The starting design was a 118-residue nanobody set against a helical surface of the lactose-specific IIA component of a phosphotransferase system (PTS) from Erysipelotrichales.

Target sequence: MEELEISLMQIISYSGEARSLCFEALQSYRDGDKEAGRKQYKDAEENLYTAKRAHSRILKQSANGEFDQISLLMVHAEDQMMASEIIYQMTRELFHCMSETKG

Starting nanobody: QVQLQESGGGLVQPGGSLRLSCIASGRTDSIDLTGWFRQVPGKERTFVSGIFSSNGRTYYVNSVKGRFTISRDRAKNTVYLQMNSLKPEDTAVYYCAAQDAAEDRSYWGQGTQVTVSS

Modelled complex:
């Protein structure tokens, strides 16, 4: 129970941090500071990795039959992690678009 | 080892305010995420809000956005939860929890009761 609650906090918080860093990275690129943008994007990757680690612990607990039911908080954590993964991948594609249009 | 102590709970009327404190002691320099949870008797303990130590960025569940504010005082090793516009549904035991991701360890306080009643 306490391990599940901590894992859910980690998923939600680190996913949110990764998402925020992706937007900051895009802002840095738009402002011409590509080095800051690349650093922020790498930091986003590290935060997303931390969220995925916490998620793996939940998947292991589920596979071992340690849950009776799925809670709304679990569903929210899944939604947040998936949204952040998608935004992370789209950020990479947007970087390519910005680099190609630089001229 | 990290020890967490909550305080600031109490009885308050609907629409009122309370500020909870979570004081951390011990080896706190590697704590990277601190959060508040709450538990209504007979129900699961649920996440309320979190704050990162490094940049102060905060996260909230939807039911408390705009009413609750998590903050920190780094000099006092204290994380606060300012609760405004309190509703009877906010009645719960509130727990502080901290995570050290580098050591993969978590710590919990003992809880503080918040009761919102007319």
């Amino acid at each position: 129970m306490e391990e599940l609650e901590i894992s859910l906090m980690q998923i939600i918080s680190y996913s949110g941090e990764a998402r925020s860093l992706c937007f900051e990275a895009l802002q840095s690129y738009r402002d011409g500071d590509k080095e800051a943008g690349r650093k922020q994007y790498k930091d986003a990757e590290e935060n997303l990795y931390t969220a995925k680690r916490a998620h793996s612990r939940i998947l292991k607990q589920s596979a071992n039959g340690e849950f009776d039911q799925i809670s709304l908080l679990m569903v929210h954590a899944e939604d947040q992690m998936m949204a952040s993964e998608i935004i992370y991948q789209m950020t990479r594609e947007l970087f390519h678009c910005m680099s190609e249009t630089k001229g | 080892q990290v020890q967490l102590q909550e305080s600031g709970g109490g009885l308050v009327q609907p629409g009122g305010s309370l500020r909870l404190s979570c004081i951390a002691s011990g080896r706190t320099d590697s704590i990277d995420l601190t959060g508040w949870f709450r538990q209504v008797p007979g129900k699961e303990r649920t996440f309320v809000s979190g704050i990162f130590s490094s940049n102060g960025r905060t996260y909230y569940v939807n039911s408390v956005k705009g009413r609750f504010t998590i903050s920190r005082d780094r000099a006092k090793n204290t994380v606060y939860l300012q609760m405004n516009s309190l509703k009877p549904e906010d009645t719960a035991v509130y727990y502080c929890a901290a995570q050290d991701a580098a050591e993969d360890r978590s710590y919990w306080g003992q809880g503080t009761q918040v009761t919102v009643s007319s």

Every structure and every effect on binding described here was computed, and none was measured. Residues are numbered sequentially along each chain, without an antibody numbering scheme.

The nanobody used its framework as well as its loops. Framework F37, F47 and W108 covered a patch around target I6 and M9, while binder R45 formed salt bridges with target E2 and E5. From CDR1, L33 lay against target M9, Q10 and S13, and D32 hydrogen-bonded to target Y14. CDR2 gathered F52, N55 and R57 around target E17, with binder Y59 over target S13 and G16. In CDR3, Q99 and S106 rested on target Q10 and I6, respectively.

## Variant 1: CDR2

F52Y/R57N/Y59W scored below the starting design. Binder F52 had covered target S13, Y14 and E17, and binder R57 had paired with target E17 and E24. The edits removed that positive charge and enlarged the aromatic side chains at 52 and 59. Lost attraction or crowding could have been responsible, but the variant had no reliable pose from which to judge.

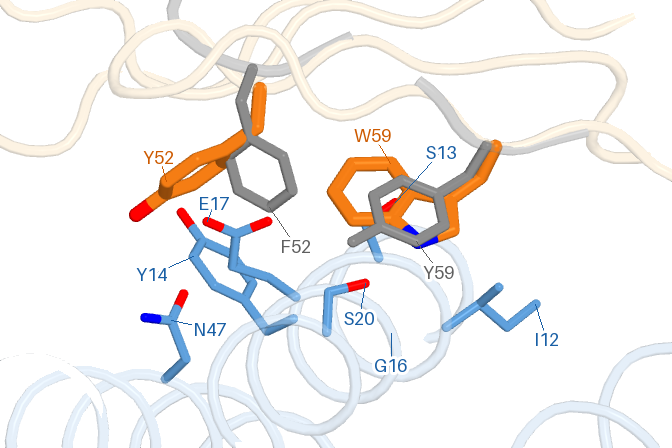
Y59W and F52Y laid onto the earlier pose near target S13, Y14 and E17, with old side chains gray, new ones orange and target residues blue. Here and below, any dashes link polar atoms that lie close in one sampled model; a bond that most other predictions lack is treated as absent in the text.

## Variant 2: CDR1 and CDR3

Predicted binding was stronger with D29S/Q99V, which became the working design. Binder position 29 made no lasting contact as either aspartate or serine. At 99, valine lay against target Q10, as glutamine had. A compact, nonpolar side chain may be easier to bury there than a flexible amide, although neither edit was tested alone.

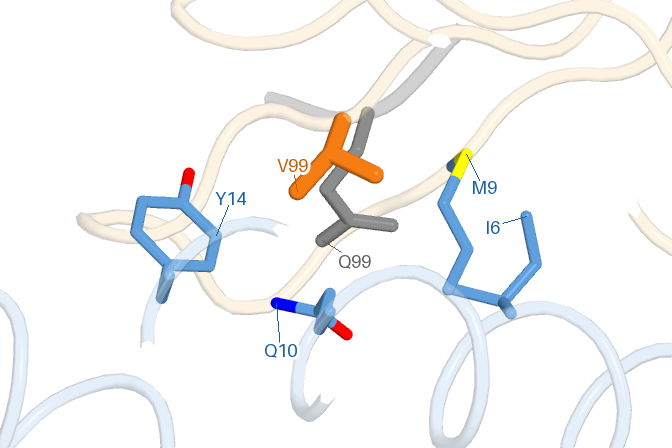
Q99V beside target I6, M9, Q10 and Y14.

## Variant 3: the CDR2 aromatics

F52L/Y59H had lower predicted affinity than the working design. Leucine at 52 still met target Y14 and E17 but no longer reached S13. Binder Y59 had no persistent contact in the working design, whereas histidine touched target S13 and G16 and hydrogen-bonded to the S13 backbone. Binder L33 also picked up target Q10. These additions may have been worth less than the broad face of the phenylalanine ring.

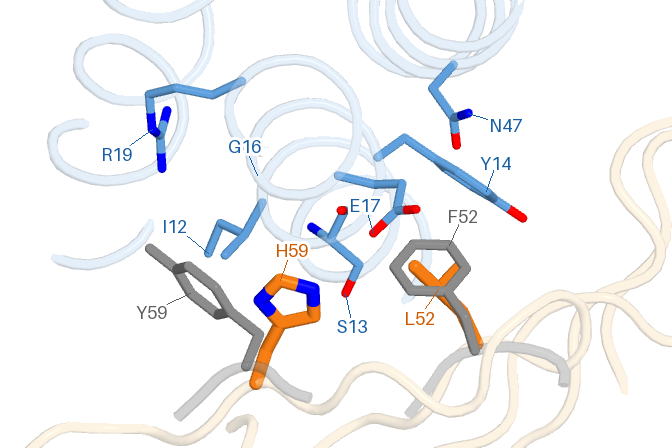
Y59H and F52L near target S13, Y14, G16 and E17.

## Variant 4: polar residues in CDR1 and CDR2

D32I/N55V scored far below the working design. Binder D32 had hydrogen-bonded to target Y14, and binder N55 to target E17. Neither isoleucine nor valine has a side chain capable of this, so the target's hydroxyl and carboxylate may have been left without partners. The variant could not be placed with confidence, and the cost cannot be divided between the edits.

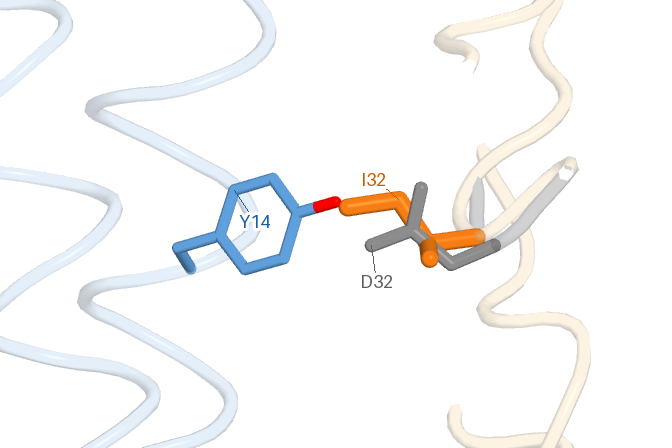
D32I overlaid on the earlier pose beside target Y14.

## Variant 5: CDR2 and CDR3

F52V/Y59W/S106Y was expected to reduce affinity sharply. Valine offered much less surface than the ring that had spanned target S13, Y14 and E17. Tyrosine added bulk where binder S106 had met target I6, and tryptophan enlarged position 59, which had lacked a steady partner. A gap in one place and crowding in another are plausible, but the modelled arrangement was too uncertain to show either.

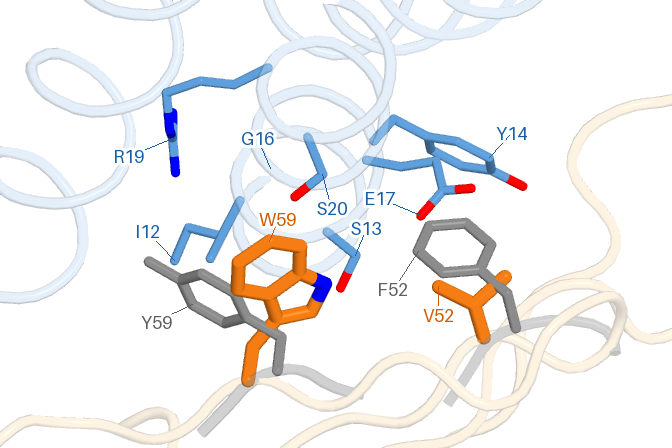
Y59W and F52V with target S13, Y14, G16 and E17.

## Variant 6: asparagines in CDR2

With R57N/Y59N, predicted binding was weaker. Binder R57 had lain along target E17 and S20 and formed salt bridges with E17 and E24. Asparagine kept in touch with target E17 through a hydrogen bond, and the new N59 hydrogen-bonded to target S13. The likely reading is that short, neutral amides were a poor exchange for a long cation over this acidic patch.

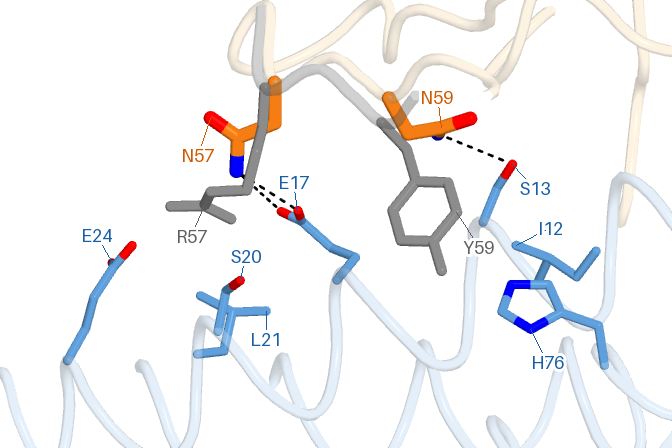
Y59N and R57N near target S13, E17, S20 and E24.

## Variant 7: an edit in each loop

Predicted affinity was much lower for G35I/Y59M/D104E. Binder G35 had only grazed target M9, binder Y59 had no regular partner, and binder D104 had formed a salt bridge with the target's own R57. Glutamate kept the charge but may have misplaced it, and isoleucine, which branches next to the backbone, may have fitted poorly at 35. Without a dependable pose, the cause remained open.

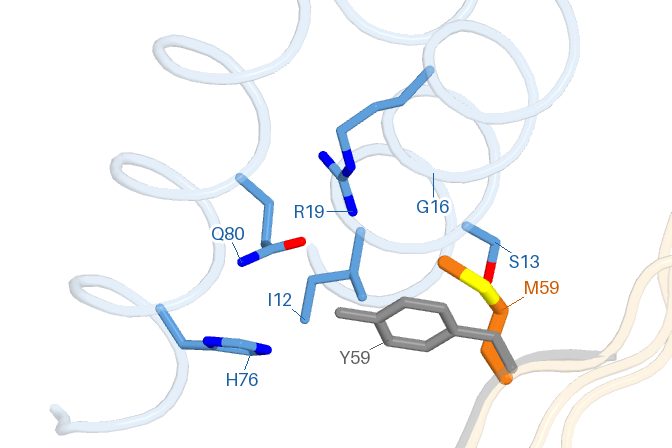
Y59M superimposed on the earlier pose near target I12, S13, G16 and H76.

## Variant 8: CDR1 and CDR3

L33F/D104Q scored well below the working design, a large drop. Binder L33 had nestled among target M9, S13 and Y14, where a rigid ring might not fit. Glutamine at 104 removed the charge that had paired with target R57. Either edit could explain why no convincing complex emerged.

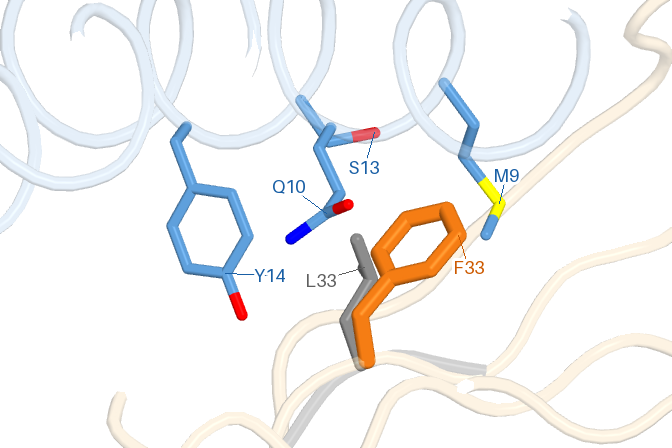
L33F laid onto the earlier pose among target M9, Q10, S13 and Y14.

## Variant 9: packing positions in each loop

L33M/F52L/S106V made predicted binding far weaker. Binder L33 and F52 had both leaned on target S13 and Y14, while binder S106 had touched target I6. The new side chains were all hydrophobic, which suggests that shape mattered as well as greasiness, though their positions could not be established. As in variants 1, 3 and 5, replacing F52 accompanied a decline, always alongside other edits.

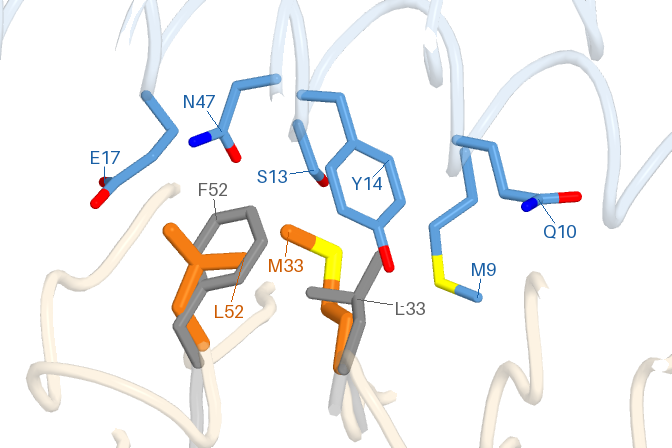
L33M and F52L overlaid on the earlier pose near target M9, S13, Y14 and E17.

## Variant 10: CDR3

V99F/A101V was expected to reduce affinity. Phenylalanine at 99 kept target Q10 and extended to Y14. Binder A101 had brushed target Q10, Y14 and T50, while valine brushed only Y14. Elsewhere, binder D104 gained a salt bridge with target R53, and binder R45 lost its bridge to target E5. The extra bulk may have shifted the nanobody's seating, but the contacts alone do not explain the decline.

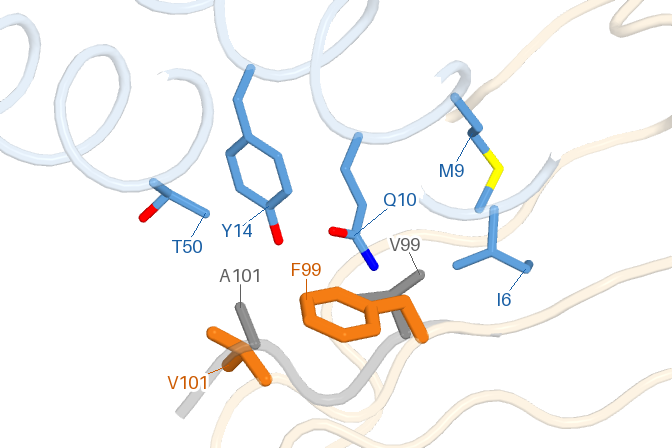
V99F and A101V beside target Q10, Y14 and T50.

## Variant 11: CDR1 and CDR2

G35L/N55S scored far above the working design and was carried forward with D29S/Q99V. Where glycine had scarcely reached target M9, L35 settled against target I6. Serine at 55 preserved the hydrogen bond to target E17 with a shorter side chain.

The surroundings adjusted too. Binder F37 gained contact with target I6, and binder D32 now pressed against target Y14. Binder L33 left target M9, binder R45 lost its contact and salt bridge with target E5, and binder E44 came close to that same negative charge. Fuller hydrophobic packing around target I6 plausibly outweighed these costs, although N55S may share the credit. Isoleucine at 35 had fared very differently in variant 7, perhaps because of its branching or its companion edits.

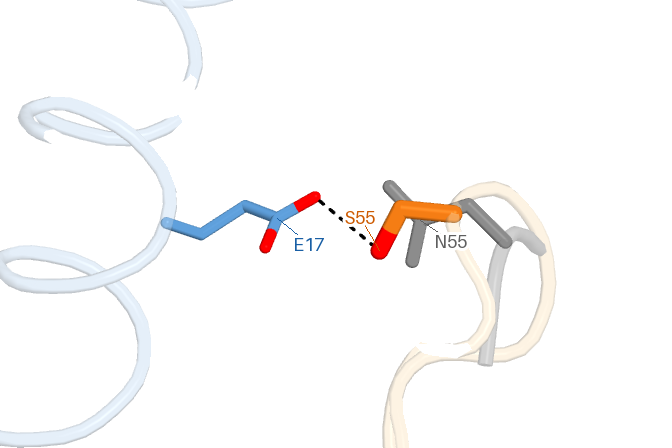
N55S beside target E17.

## Variant 12: CDR1 and CDR3

S30G/A101K/A102K left predicted affinity essentially unchanged and was not kept. Binder positions 30 and 102 had no sustained contact before or after. By now binder A101 rested on target Y14 and T50, with its backbone hydrogen-bonded to target R53. Lysine lost T50 but retained Y14 and the backbone bond, which needs no particular side-chain chemistry.

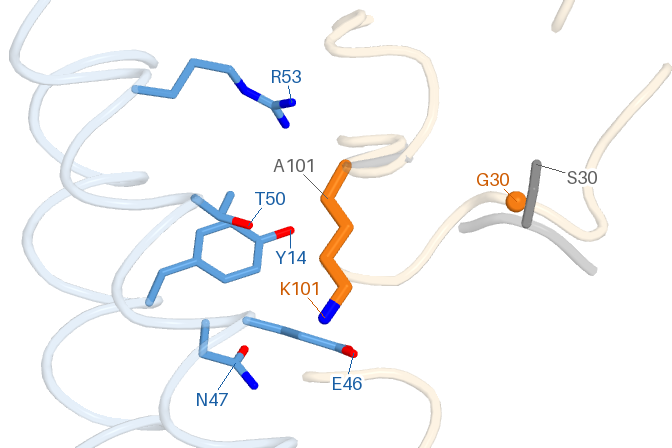
A101K and S30G, with target Y14, T50 and R53.

## Variant 13: lysines in CDR2 and CDR3

S54K/A101K scored about level with the working design, which stayed as it was. Neither residue at binder position 54 engaged the target consistently. K101 reproduced alanine's contacts with target Y14 and T50 and its backbone bond to target R53. The base of the lysine probably stood in for the methyl group, with the charge adding little.

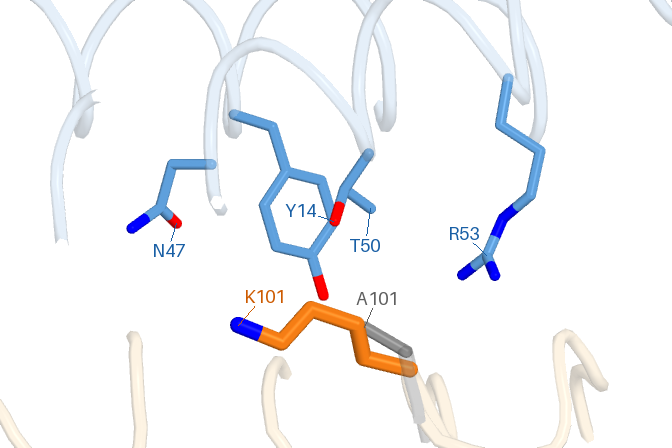
A101K among target Y14, N47, T50 and R53.

## Variant 14: CDR2

Predicted binding was much weaker with R57E/Y59M. Binder R57 had bridged target E17 and E24 and lain against S20, whereas binder Y59 had only skimmed target S13, G16 and E17. Repulsion between the new glutamate and the acidic patch is the natural inference. However, the pose was unresolved, and Y59M had also featured in the large decline of variant 7.

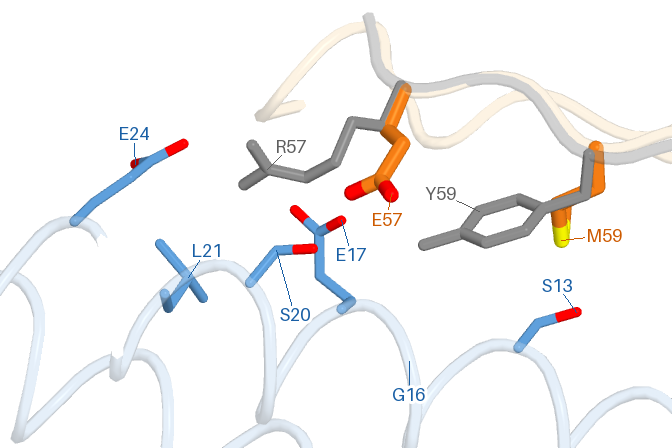
R57E and Y59M placed on the earlier pose near target S13, E17, S20 and E24.

## Variant 15: CDR2 and CDR3

T58A/A102K/R105E was expected to enhance affinity and became the working design. None of these binder positions held a contact with the target before or after, so the contacts do not explain the gain. An effect on loop conformation or longer-range electrostatics is possible. A102K had already appeared in variant 12 without a net benefit.

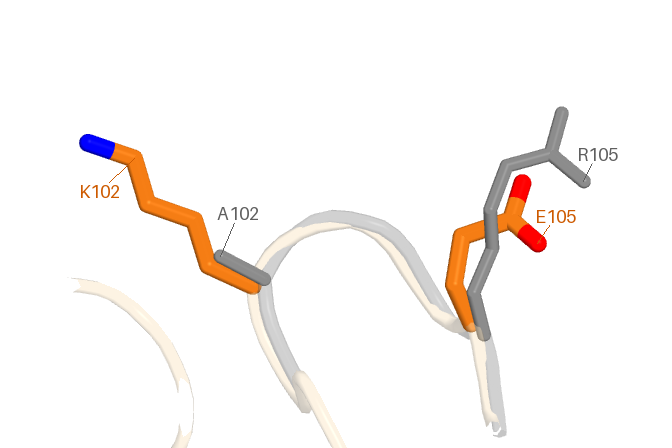
A102K and R105E, with no target residue near enough to be drawn.

## Variant 16: leucines in CDR3

A97L/V99L/A101L had far lower predicted affinity. Binder A97 had just reached target I6, binder V99 had lain on target Q10 and Y14, and binder A101 had met target Y14, T50 and R53. Enlarging them together may have overfilled the space between loop and target, though there was no trustworthy pose to confirm it. Since lysine had been tolerated at 101, size at that position alone seems an insufficient explanation.

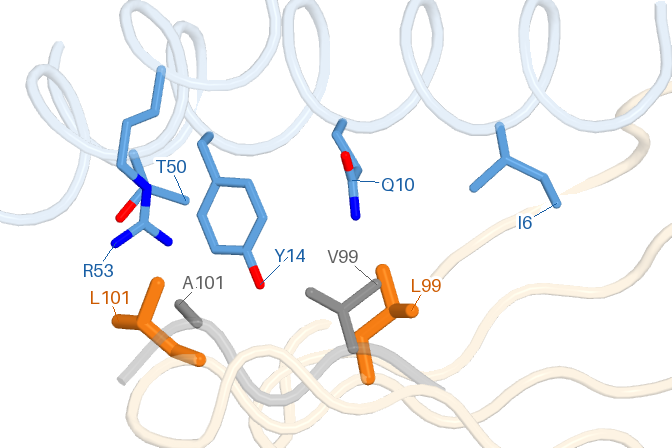
A101L and V99L with target Q10, Y14, T50 and R53.

## Variant 17: an edit in each loop

D32K/Y59F/V99Q scored below the working design. Lysine at 32 still touched target Y14 but lost aspartate's hydrogen bond, and F59 rested on target S13. The restored Q99 kept contact with target Q10 and Y14, and both it and binder S106 gained hydrogen bonds to Q10. The result fits a preference for aspartate at 32, as variant 4 suggested, and for valine at 99, as variant 2 suggested, without isolating either.

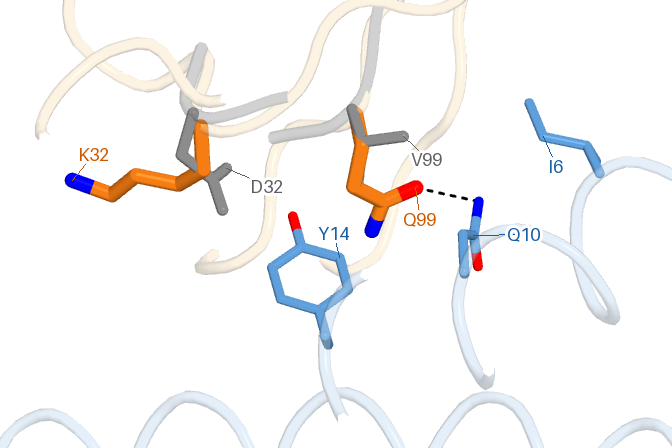
V99Q and D32K near target I6, Q10 and Y14.

## The final design

Variant 15 was the best overall, with predicted binding far stronger than at the start and a confidently modelled interface. It carried D29S/G35L/N55S/T58A/Q99V/A102K/R105E.

Final sequence: QVQLQESGGGLVQPGGSLRLSCIASGRTSSIDLTLWFRQVPGKERTFVSGIFSSSGRAYYVNSVKGRFTISRDRAKNTVYLQMNSLKPEDTAVYYCAAVDAKEDESYWGQGTQVTVSS

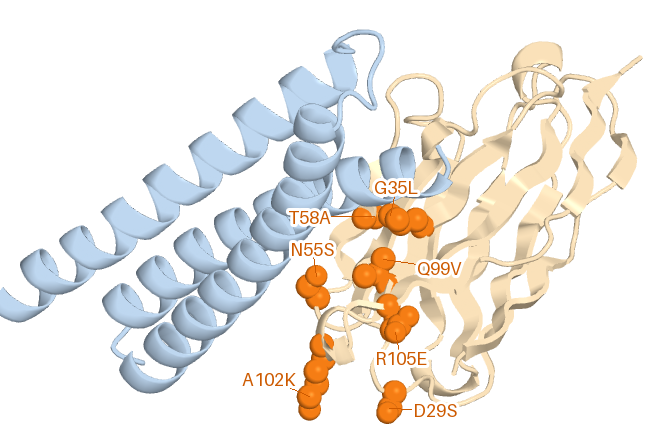
The whole final complex, with the target pale blue, the binder pale orange and side chains that differ from the start as orange spheres.

## What this target wants

The predictions favored hydrophobic cover over target I6 and M9, supplied by binder L35 and framework F37, F47 and W108. Further along the helix, around target Q10, S13 and Y14, they favored a close fit from binder L33, F52 and a compact V99, with D32 as a hydrogen-bond partner for the target's tyrosine. Binder position 101 accepted alanine or lysine, both of which lay on target Y14 and kept the backbone bond to target R53.

The charged patches were best matched by opposite charges. Target E17 and E24 favored the long, positive R57 of the binder, supported by a small hydrogen-bond donor at binder position 55. Target R53 and R57 paired with the acidic D104 of the binder.

The predictions disfavored variants that removed those charges, exchanged the polar residues at binder 32 and 55 for hydrocarbons, replaced binder L33 or F52, or went larger than valine at 99. Every variant that altered binder Y59 also scored lower, despite its light contacts. Because the edits always came in groups, these preferences are inferences, but added hydrogen bonds repeatedly failed to raise predicted affinity when existing packing or polar pairing was given up alongside them.